User: The target is a protein from the uncultured bacterium plasmid pRGI00460, with the sequence MDVVIRDAKTIEEFKNRRADMEQRATHYYETHRAACEDWRDGEPSRALYSWDGSFIVEYTSGRWWHYRDTSSGVEWY

The starting antibody Fv is VH: EVQLQQSGPELVKPGASVKVSCKASGYSFTSSLFYWVKQSHGKSLEWIGYIIAEFGSTSYNQKFKGKATLTVDKSSSTAFMHLNSLTSEDSAVYYCARRITQTPEPLIYWGQGTSVTVSS VL: DIVLTQSPASLAVSLGQRATISCKASQSLLSKDNNLLNWYQQKPGQPPKLLIYAASKLQSAIPARFSGSGSGTDFTLNIHPVQEEDAATYYCQQLRQPPRTFGGGTKLEIK

Co-folded model of the target and the binder:
Amino acid sequence: MDVVIRDAKTIEEFKNRRADMEQRATHYYETHRAACEDWRDGEPSRALYSWDGSFIVEYTSGRWWHYRDTSSGVEWY
Amino acid sequence: EVQLQQSGPELVKPGASVKVSCKASGYSFTSSLFYWVKQSHGKSLEWIGYIIAEFGSTSYNQKFKGKATLTVDKSSSTAFMHLNSLTSEDSAVYYCARRITQTPEPLIYWGQGTSVTVSS
Amino acid sequence: DIVLTQSPASLAVSLGQRATISCKASQSLLSKDNNLLNWYQQKPGQPPKLLIYAASKLQSAIPARFSGSGSGTDFTLNIHPVQEEDAATYYCQQLRQPPRTFGGGTKLEIK
């Protein structure tokens, strides 16, 4: 899984931010997949933070989903 | 071809309700967020809220809770905004904006606006 | 709510010169690696049109004479060289947190 990170100043900062983003992508993937009767998007292939403040996970299907935490759970679109 | 067509102007009396429609074509309807924006004459833009077309879930500016209700009808590919208990302060042009969610970059289409005039 | 203050409220710029429009936020719009600010152009009788997203990224099909800069709380839209079709009102919008508020607008006129 590839992640997009900008403005990391050290190798350690980059590594920590990559691990955090991979964990977040995995969490959103598992949550979204668990809510689906027939998951068709495969596995996370790329992740980045979006221009609208959401977290994007691209899947092996080529599908992109935006994810956001809300008071009632994970919202995706 | 993507089109986003709003319903026509409304002239209504105080206390009435109005339902503004926003009909979409192109792309899958459910791959959309619909934003609603108010613009009073000669004034800036006010964010009302959005609805996620696939799920019908909404987020509102607290200022518009109780005033505006956002819904979608998948069978007609139409988003709606219902405004209740209208007063002269509700007179404005209302825009819908359709954000296509299939890409990480912004892809946003705007309706032409719907004029709502509340007159005694 | 995050308040966006635009300045000037209006300006008149000669054809071919530079127009500079400021947007100042009451709190930082930086979230992770993105400044969550959009710029829109609105001509009379038309809906807003997205010009710039994430503070500095040019929207597709928008001419390169439009540029955005800034970070945190201070942002700028530049138009150079100004053309007659650029006469419009310009709005910034923050996406950092709901409600996703707009600035008060800046009206650009061509001398």
């Amino acid at each position: 899984m590839d992640v997009v990170i900008r403005d990391a100043k050290t190798i350690e900062e980059f590594k920590n931010r990559r691990a955090d983003m991979e964990q977040r992508a995995t969490h959103y993937y598992e949550t979204h997949r668990a809510a689906c009767e027939d998951w068709r998007d495969g596995e996370p292939s790329r992740a980045l933070y979006s221009w609208d403040g959401s977290f994007i996970v691209e899947y092996t299907s080529g599908r992109w989903w935006h994810y956001r935490d809300t008071s009632s759970g994970v919202e995706w679109y | 071809e993507v089109q986003l067509q709003q319903s026509g102007p409304e002239l209504v009396k105080p206390g009435a309700s109005v339902k503004v429609s926003c009909k979409a074509s192109g792309y899958s309807f459910t791959s959309s967020l619909f934003y609603w924006v108010k613009q009073s004459h000669g004034k800036s833009l006010e964010w009302i809220g959005y609805i996620i077309a696939e799920f019908g879930s909404t987020s509102y500016n607290q200022k518009f809770k109780g005033k505006a209700t956002l819904t979608v009808d998948k069978s007609s590919s139409t988003a709606f905004m219902h405004l209740n208990s209208l007063t002269s302060e509700d007179s404005a042009v209302y825009y819908c904006a359709r954000r296509i969610t299939q890409t990480p970059e912004p892809l946003i289409y705007w309706g032409q606006g719907t004029s709502v005039t509340v007159s005694s | 709510d995050i308040v966006l203050t635009q300045s000037p409220a209006s300006l008149a710029v000669s054809l071919g010169q530079r127009a500079t429009i400021s947007c100042k936020a009451s709190q930082s719009l930086l979230s992770k690696d993105n400044n969550l600010l959009n710029w829109y152009q609105q001509k009379p009788g038309q809906p807003p049109k997205l010009l710039i997203y994430a503070a500095s990224k040019l929207q597709s099909a928008i001419p390169a004479r439009f540029s955005g800069s800034g970070s945190g709380t201070d942002f700028t839209l530049n138009i150079h060289p100004v053309q007659e079709e650029d006469a419009a009102t310009y709005y910034c919008q923050q996406l950092r947190q709901p409600p996703r508020t707009f600035g008060g607008g800046t009206k650009l006129e061509i001398k």

Where do they meet?

Advisor: The site is mostly strands and loops. The target's Trp51 and Asp52 lie between heavy-chain CDR3 and the light chain. Heavy-chain CDR2 meets Glu75, Trp76 and Tyr77, while light-chain CDR1 reaches Arg6, Arg17 and Tyr49. Numbering is sequential along each chain, and residues without a chain label are the target's. All structures and binding effects here are computed predictions, not experimental findings. Each variant is compared with the reference, the best design so far.

User: Heavy-chain Pro104 rests on Trp64, and its backbone hydrogen-bonds to Trp51. What does Pro104 to Asp do?

Advisor: It is predicted to weaken binding. The aspartate touches Leu48 and Trp64, but the Trp51 bond disappears, as do light-chain bonds to the Arg6 and Tyr49 backbones. A charge probably suits this hydrophobic patch poorly.

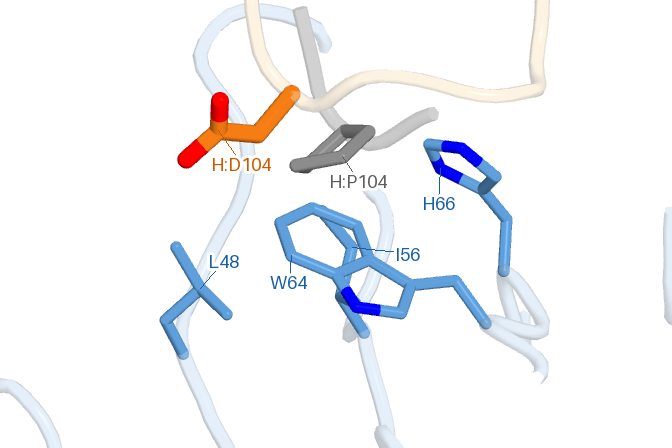
Heavy-chain Pro104 to Asp near Leu48 and Trp64, with the old side chain gray, the new one orange and target residues blue. Throughout, dashed lines are the polar contacts of just the one model drawn; a bond that most other predictions lack is treated as absent in the text.

User: Heavy-chain Phe55 lies against Trp76. Heavy-chain Arg99 contacts Trp51, salt-bridges Asp52 and hydrogen-bonds to His66. What about Phe55 to Trp with Arg99 to Phe?

Advisor: Weaker binding is predicted. The tryptophan adds contact with Glu75 and a bond to Trp76's backbone, but the phenylalanine keeps only Trp51. Losing a polar partner for Asp52 may outweigh the gains.

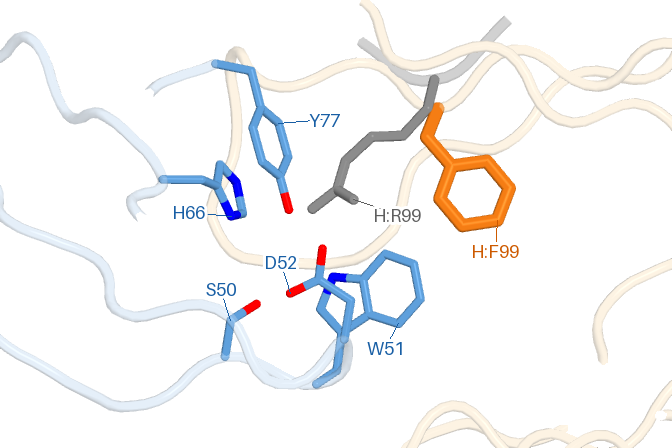
Heavy-chain Arg99 to Phe beside Trp51, Asp52 and His66.

User: Next come heavy-chain Leu33 to Phe, heavy-chain Tyr50 to Lys and light-chain Asn38 to Asp. The originals respectively touch Tyr77, hydrogen-bond to Glu75 and graze Trp51.

Advisor: Together they are predicted to weaken binding greatly. No reliable pose emerges, so contacts cannot identify the cause.

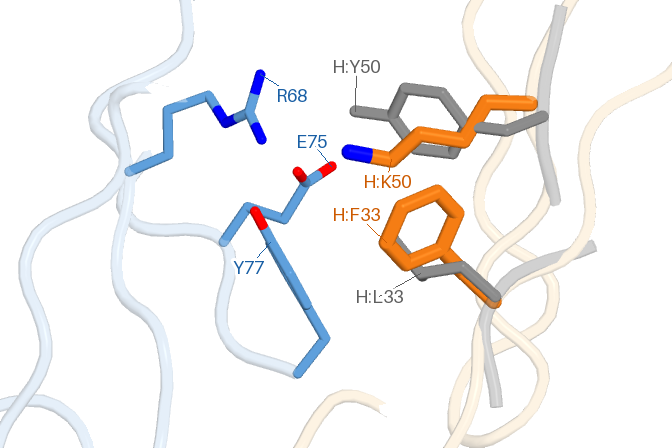
Heavy-chain Tyr50 to Lys and Leu33 to Phe, overlaid on the reference pose near Arg68, Glu75 and Tyr77.

User: What about heavy-chain Arg99 to Gln, at the Asp52 salt bridge, with heavy-chain Glu105 to Pro, which only brushes Trp51?

Advisor: This pair is predicted to weaken binding sharply, leaving the antibody's placement uncertain. Proline might distort the loop, but the substitutions are not separated here.

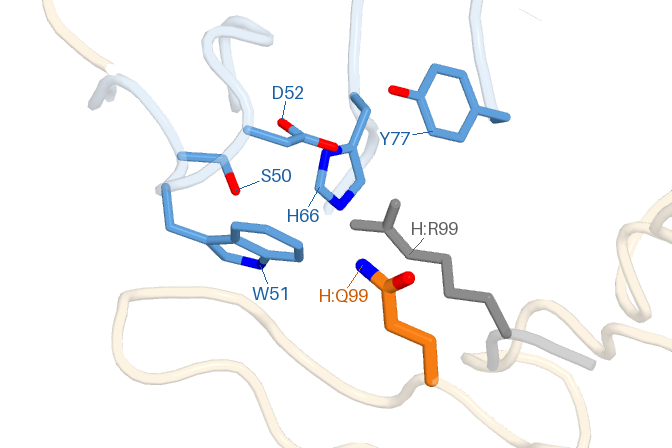
Heavy-chain Arg99 to Gln near Trp51, Asp52 and His66.

User: Heavy-chain Gln102 makes only faint contact with Arg63 and Trp64. How does Gln102 to Asn fare?

Advisor: Predicted binding weakens greatly, with no dependable pose. The old contacts do not explain such a large effect from a slightly shorter amide.

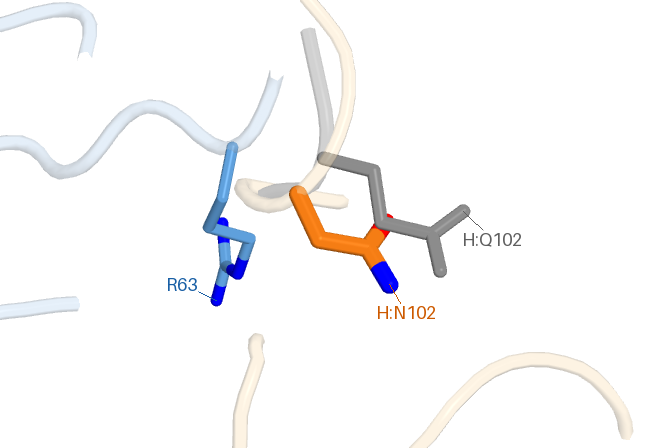
Heavy-chain Gln102 to Asn beside Arg63.

User: And light-chain Ala54 to Trp, where the alanine just reaches Trp51?

Advisor: It is predicted to weaken binding severely. The complex is too uncertain to read, though there may be no room for so large a ring.

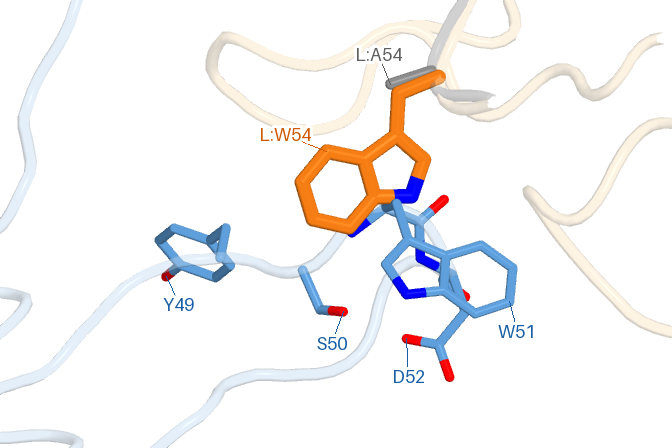
Light-chain Ala54 to Trp, overlaid on the reference pose near Tyr49 and Trp51.

User: In the light chain, Asn34 bonds to the Tyr49 and Ser50 backbones, Lys57 sits near the similarly charged Arg6, and Leu95 contacts Trp51 and Asp52. What about Asn34 to Asp, Lys57 to Arg and Leu95 to Thr?

Advisor: Much weaker binding is predicted, without a trustworthy pose. Aspartate lacks asparagine's hydrogen-bond donor and threonine offers less hydrophobic surface, but no single substitution can be blamed.

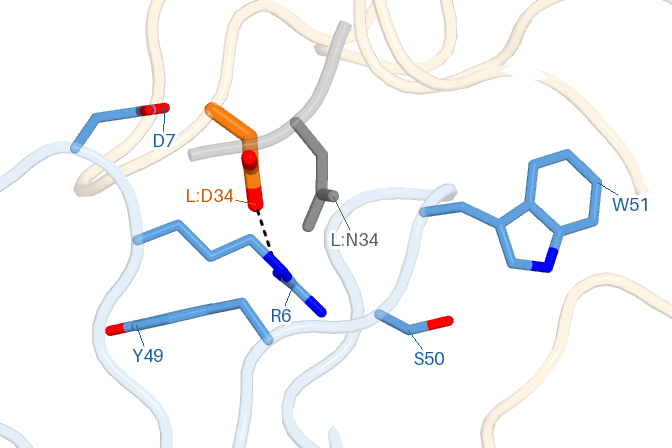
Light-chain Asn34 to Asp near Arg6, Tyr49 and Ser50.

User: Suppose heavy-chain Arg99 to Gln, facing Trp51, Asp52 and His66, comes with light-chain Asp33 to Glu. That aspartate touches Arg6, bonds to its backbone and salt-bridges Arg17, close to Asp7.

Advisor: This variant is predicted to strengthen binding and becomes the reference. The glutamine retains Trp51 and hydrogen-bonds to Asp52, and heavy-chain Ile108 now meets Trp51. The glutamate keeps the backbone bond and salt bridge, gains Tyr49 and avoids Asp7, perhaps easing repulsion. Glutamine is evidently tolerated here, casting suspicion on its earlier proline partner.

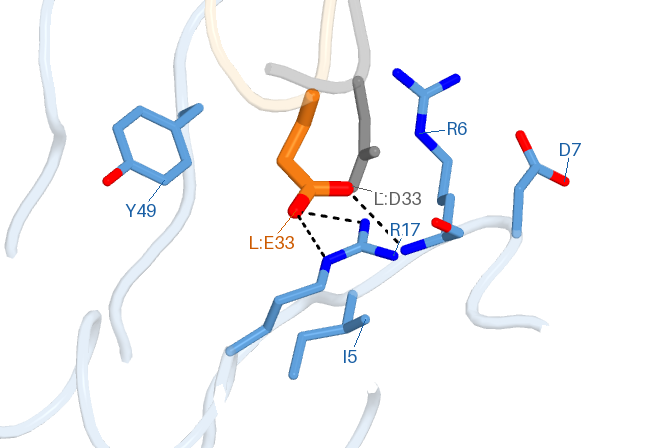
Light-chain Asp33 to Glu among Arg6, Asp7, Arg17 and Tyr49.

User: In this reference's heavy chain, Glu54 salt-bridges Arg63, Phe55 contacts Trp65 and Trp76, and Glu105 grazes Trp51. What follows from Glu54 to Tyr, Phe55 to Leu and Glu105 to Asp?

Advisor: The combination is predicted to strengthen binding, and all three carry forward. The tyrosine settles against Trp65 and Trp76, the leucine against Glu75 and Trp76, and the aspartate stays peripheral. Heavy-chain Gln102 also packs against Arg63. Covering the tryptophans may be worth more than the lost salt bridge.

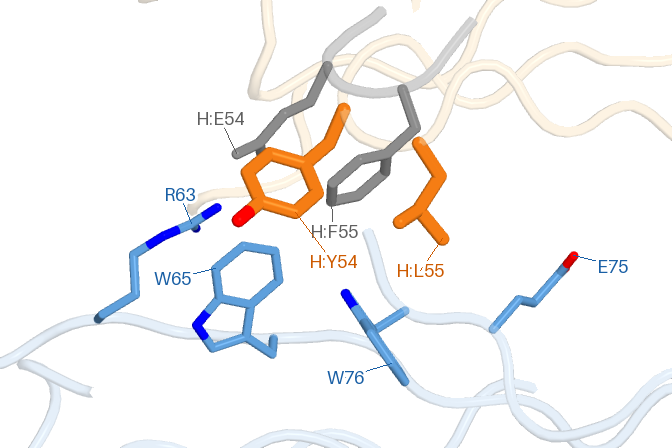
Heavy-chain Phe55 to Leu and Glu54 to Tyr near Arg63, Trp65, Glu75 and Trp76.

User: Heavy-chain Pro106 touches Trp51, and light-chain Leu36 touches Trp51 and Gly53. What about Pro106 to Asp with Leu36 to Phe?

Advisor: They are predicted to weaken binding substantially, and no convincing pose remains. Added charge or bulk around Trp51 could be responsible.

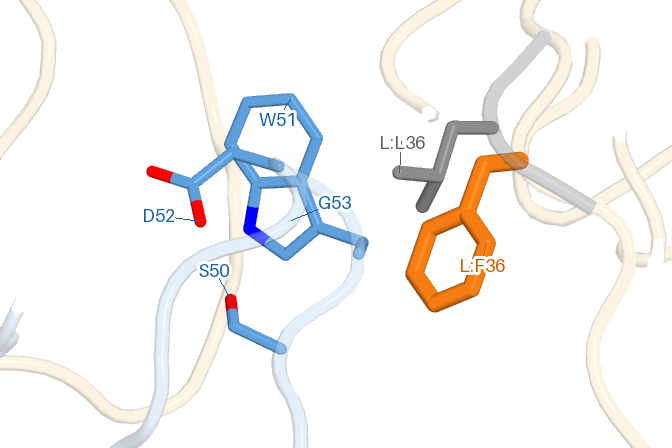
Light-chain Leu36 to Phe, overlaid on the reference pose near Trp51 and Gly53.

User: What if light-chain Glu33, which engages Arg6, Arg17 and Tyr49, returns to Asp?

Advisor: Predicted binding is essentially unchanged, so glutamate stays. Aspartate keeps the Arg17 salt bridge but loses Tyr49 and the Arg6 backbone bond, and nears Asp7 again. Either acid seems adequate, suggesting that the earlier gain owes more to heavy-chain Gln99.

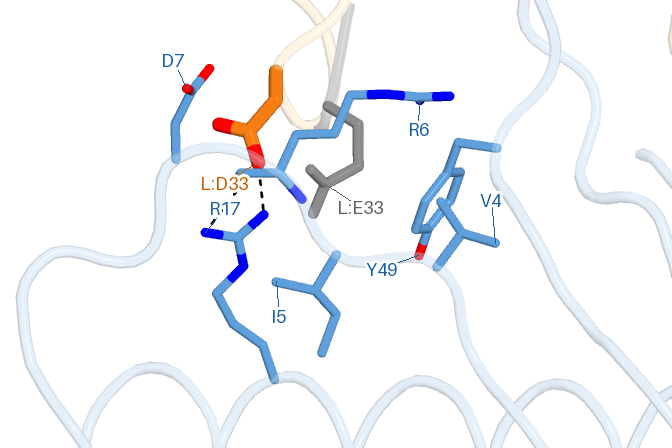
Light-chain Glu33 to Asp among Arg6, Asp7, Arg17 and Tyr49.

User: Heavy-chain Gln102 now lies against Arg63 and hydrogen-bonds to it. What does Gln102 to Asn do in this setting?

Advisor: Here it is predicted to strengthen binding, making a new reference. Asparagine preserves the Arg63 interactions and adds a bond to Trp64's backbone. Given its opposite effect in the starting design, it probably depends on how the intervening substitutions seat the loop.

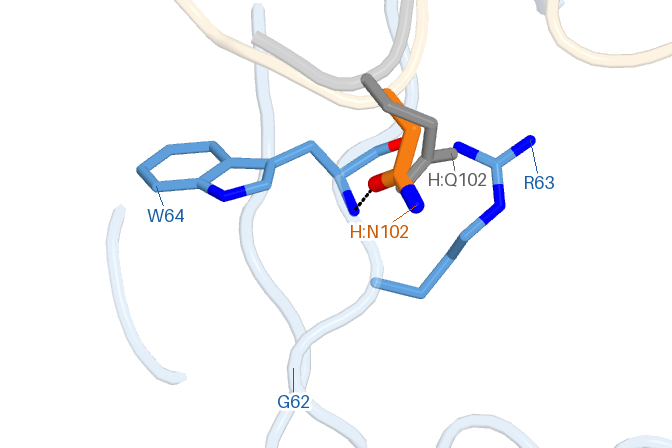
Heavy-chain Gln102 to Asn beside Arg63 and Trp64.

User: Consider heavy-chain Gln99 to Arg, heavy-chain Pro106 to Asp and light-chain Arg100 to Trp. The glutamine and proline touch Trp51, the glutamine bonds to Asp52, and the arginine bonds to Asp52's backbone near Arg68.

Advisor: This set is predicted to weaken binding greatly and gives no reliable pose. Heavy-chain Pro106 to Asp recurs as a suspect, though it is never tested alone.

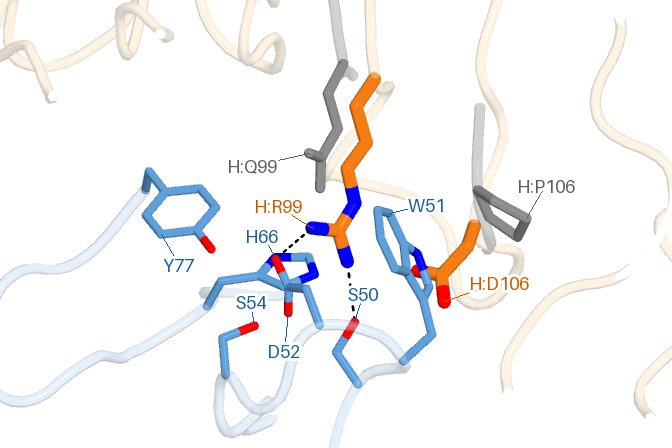
Heavy-chain Gln99 to Arg and Pro106 to Asp near Trp51, Asp52 and His66.

User: Heavy-chain Tyr50 touches and hydrogen-bonds to Glu75. What about Tyr50 to Trp?

Advisor: Little change in binding is predicted, and tyrosine stays. The tryptophan contacts Arg68 instead, while heavy-chain Ser57 bonds to Glu75, possibly compensating.

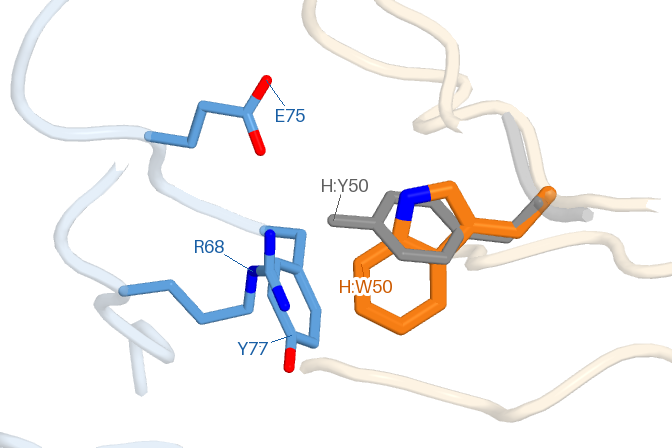
Heavy-chain Tyr50 to Trp near Arg68, Glu75 and Tyr77.

User: And heavy-chain Tyr50 to Ser, heavy-chain Pro106 to Arg and light-chain Leu95 to Phe? The tyrosine meets Glu75, the proline Trp51, and the leucine Trp51 and Asp52.

Advisor: Binding is predicted to weaken sharply, with no credible pose. Removing an aromatic ring or crowding Trp51 could each contribute.

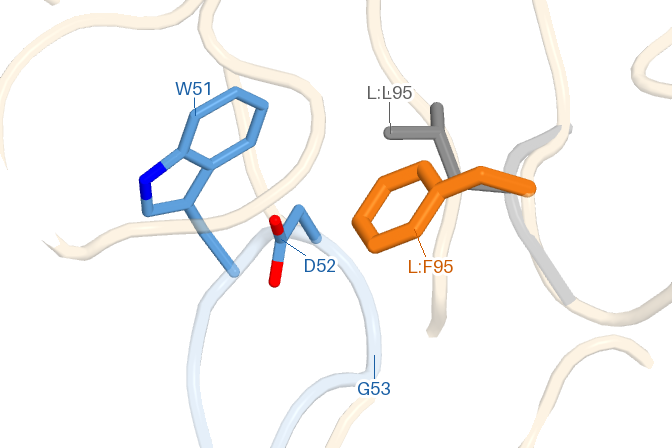
Light-chain Leu95 to Phe, overlaid on the reference pose near Trp51, Asp52 and Gly53.

User: Which design comes out best, and what does this target want?

Advisor: The best carries heavy-chain Tyr54, Leu55, Gln99, Asn102 and Asp105 with light-chain Glu33. It has a confidently modelled interface and is predicted to bind far more strongly than the start. Its sequence is VH: EVQLQQSGPELVKPGASVKVSCKASGYSFTSSLFYWVKQSHGKSLEWIGYIIAYLGSTSYNQKFKGKATLTVDKSSSTAFMHLNSLTSEDSAVYYCARQITNTPDPLIYWGQGTSVTVSS VL: DIVLTQSPASLAVSLGQRATISCKASQSLLSKENNLLNWYQQKPGQPPKLLIYAASKLQSAIPARFSGSGSGTDFTLNIHPVQEEDAATYYCQQLRQPPRTFGGGTKLEIK

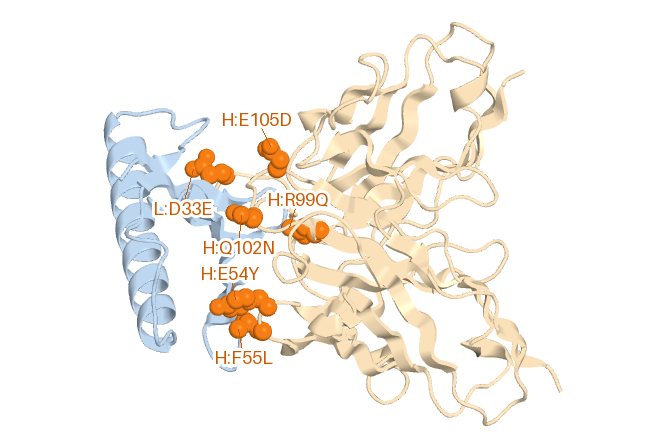
The final complex, with the target pale blue, the antibody pale orange and side chains differing from the start as orange spheres.

The predictions favor a compact hydrophobic surround for Trp51, including heavy-chain Pro106 and Ile108 and light-chain Leu95, with heavy-chain Gln99 bonding to Asp52. Around Trp65, Glu75, Trp76 and Tyr77, they favor heavy-chain Tyr54 and Leu55 together, Leu33 and Ile52 retained, and an aromatic at heavy-chain position 50. Polar anchors complete the interface: an acid at light-chain position 33 for Arg17, light-chain Asn34 for the target backbone and, with the other substitutions present, heavy-chain Asn102 for Arg63 and Trp64.

They disfavor aspartate at heavy-chain position 104 and tryptophan at light-chain position 54. Other added charge or bulk around Trp51 also looks risky, although that evidence comes only from combined substitutions.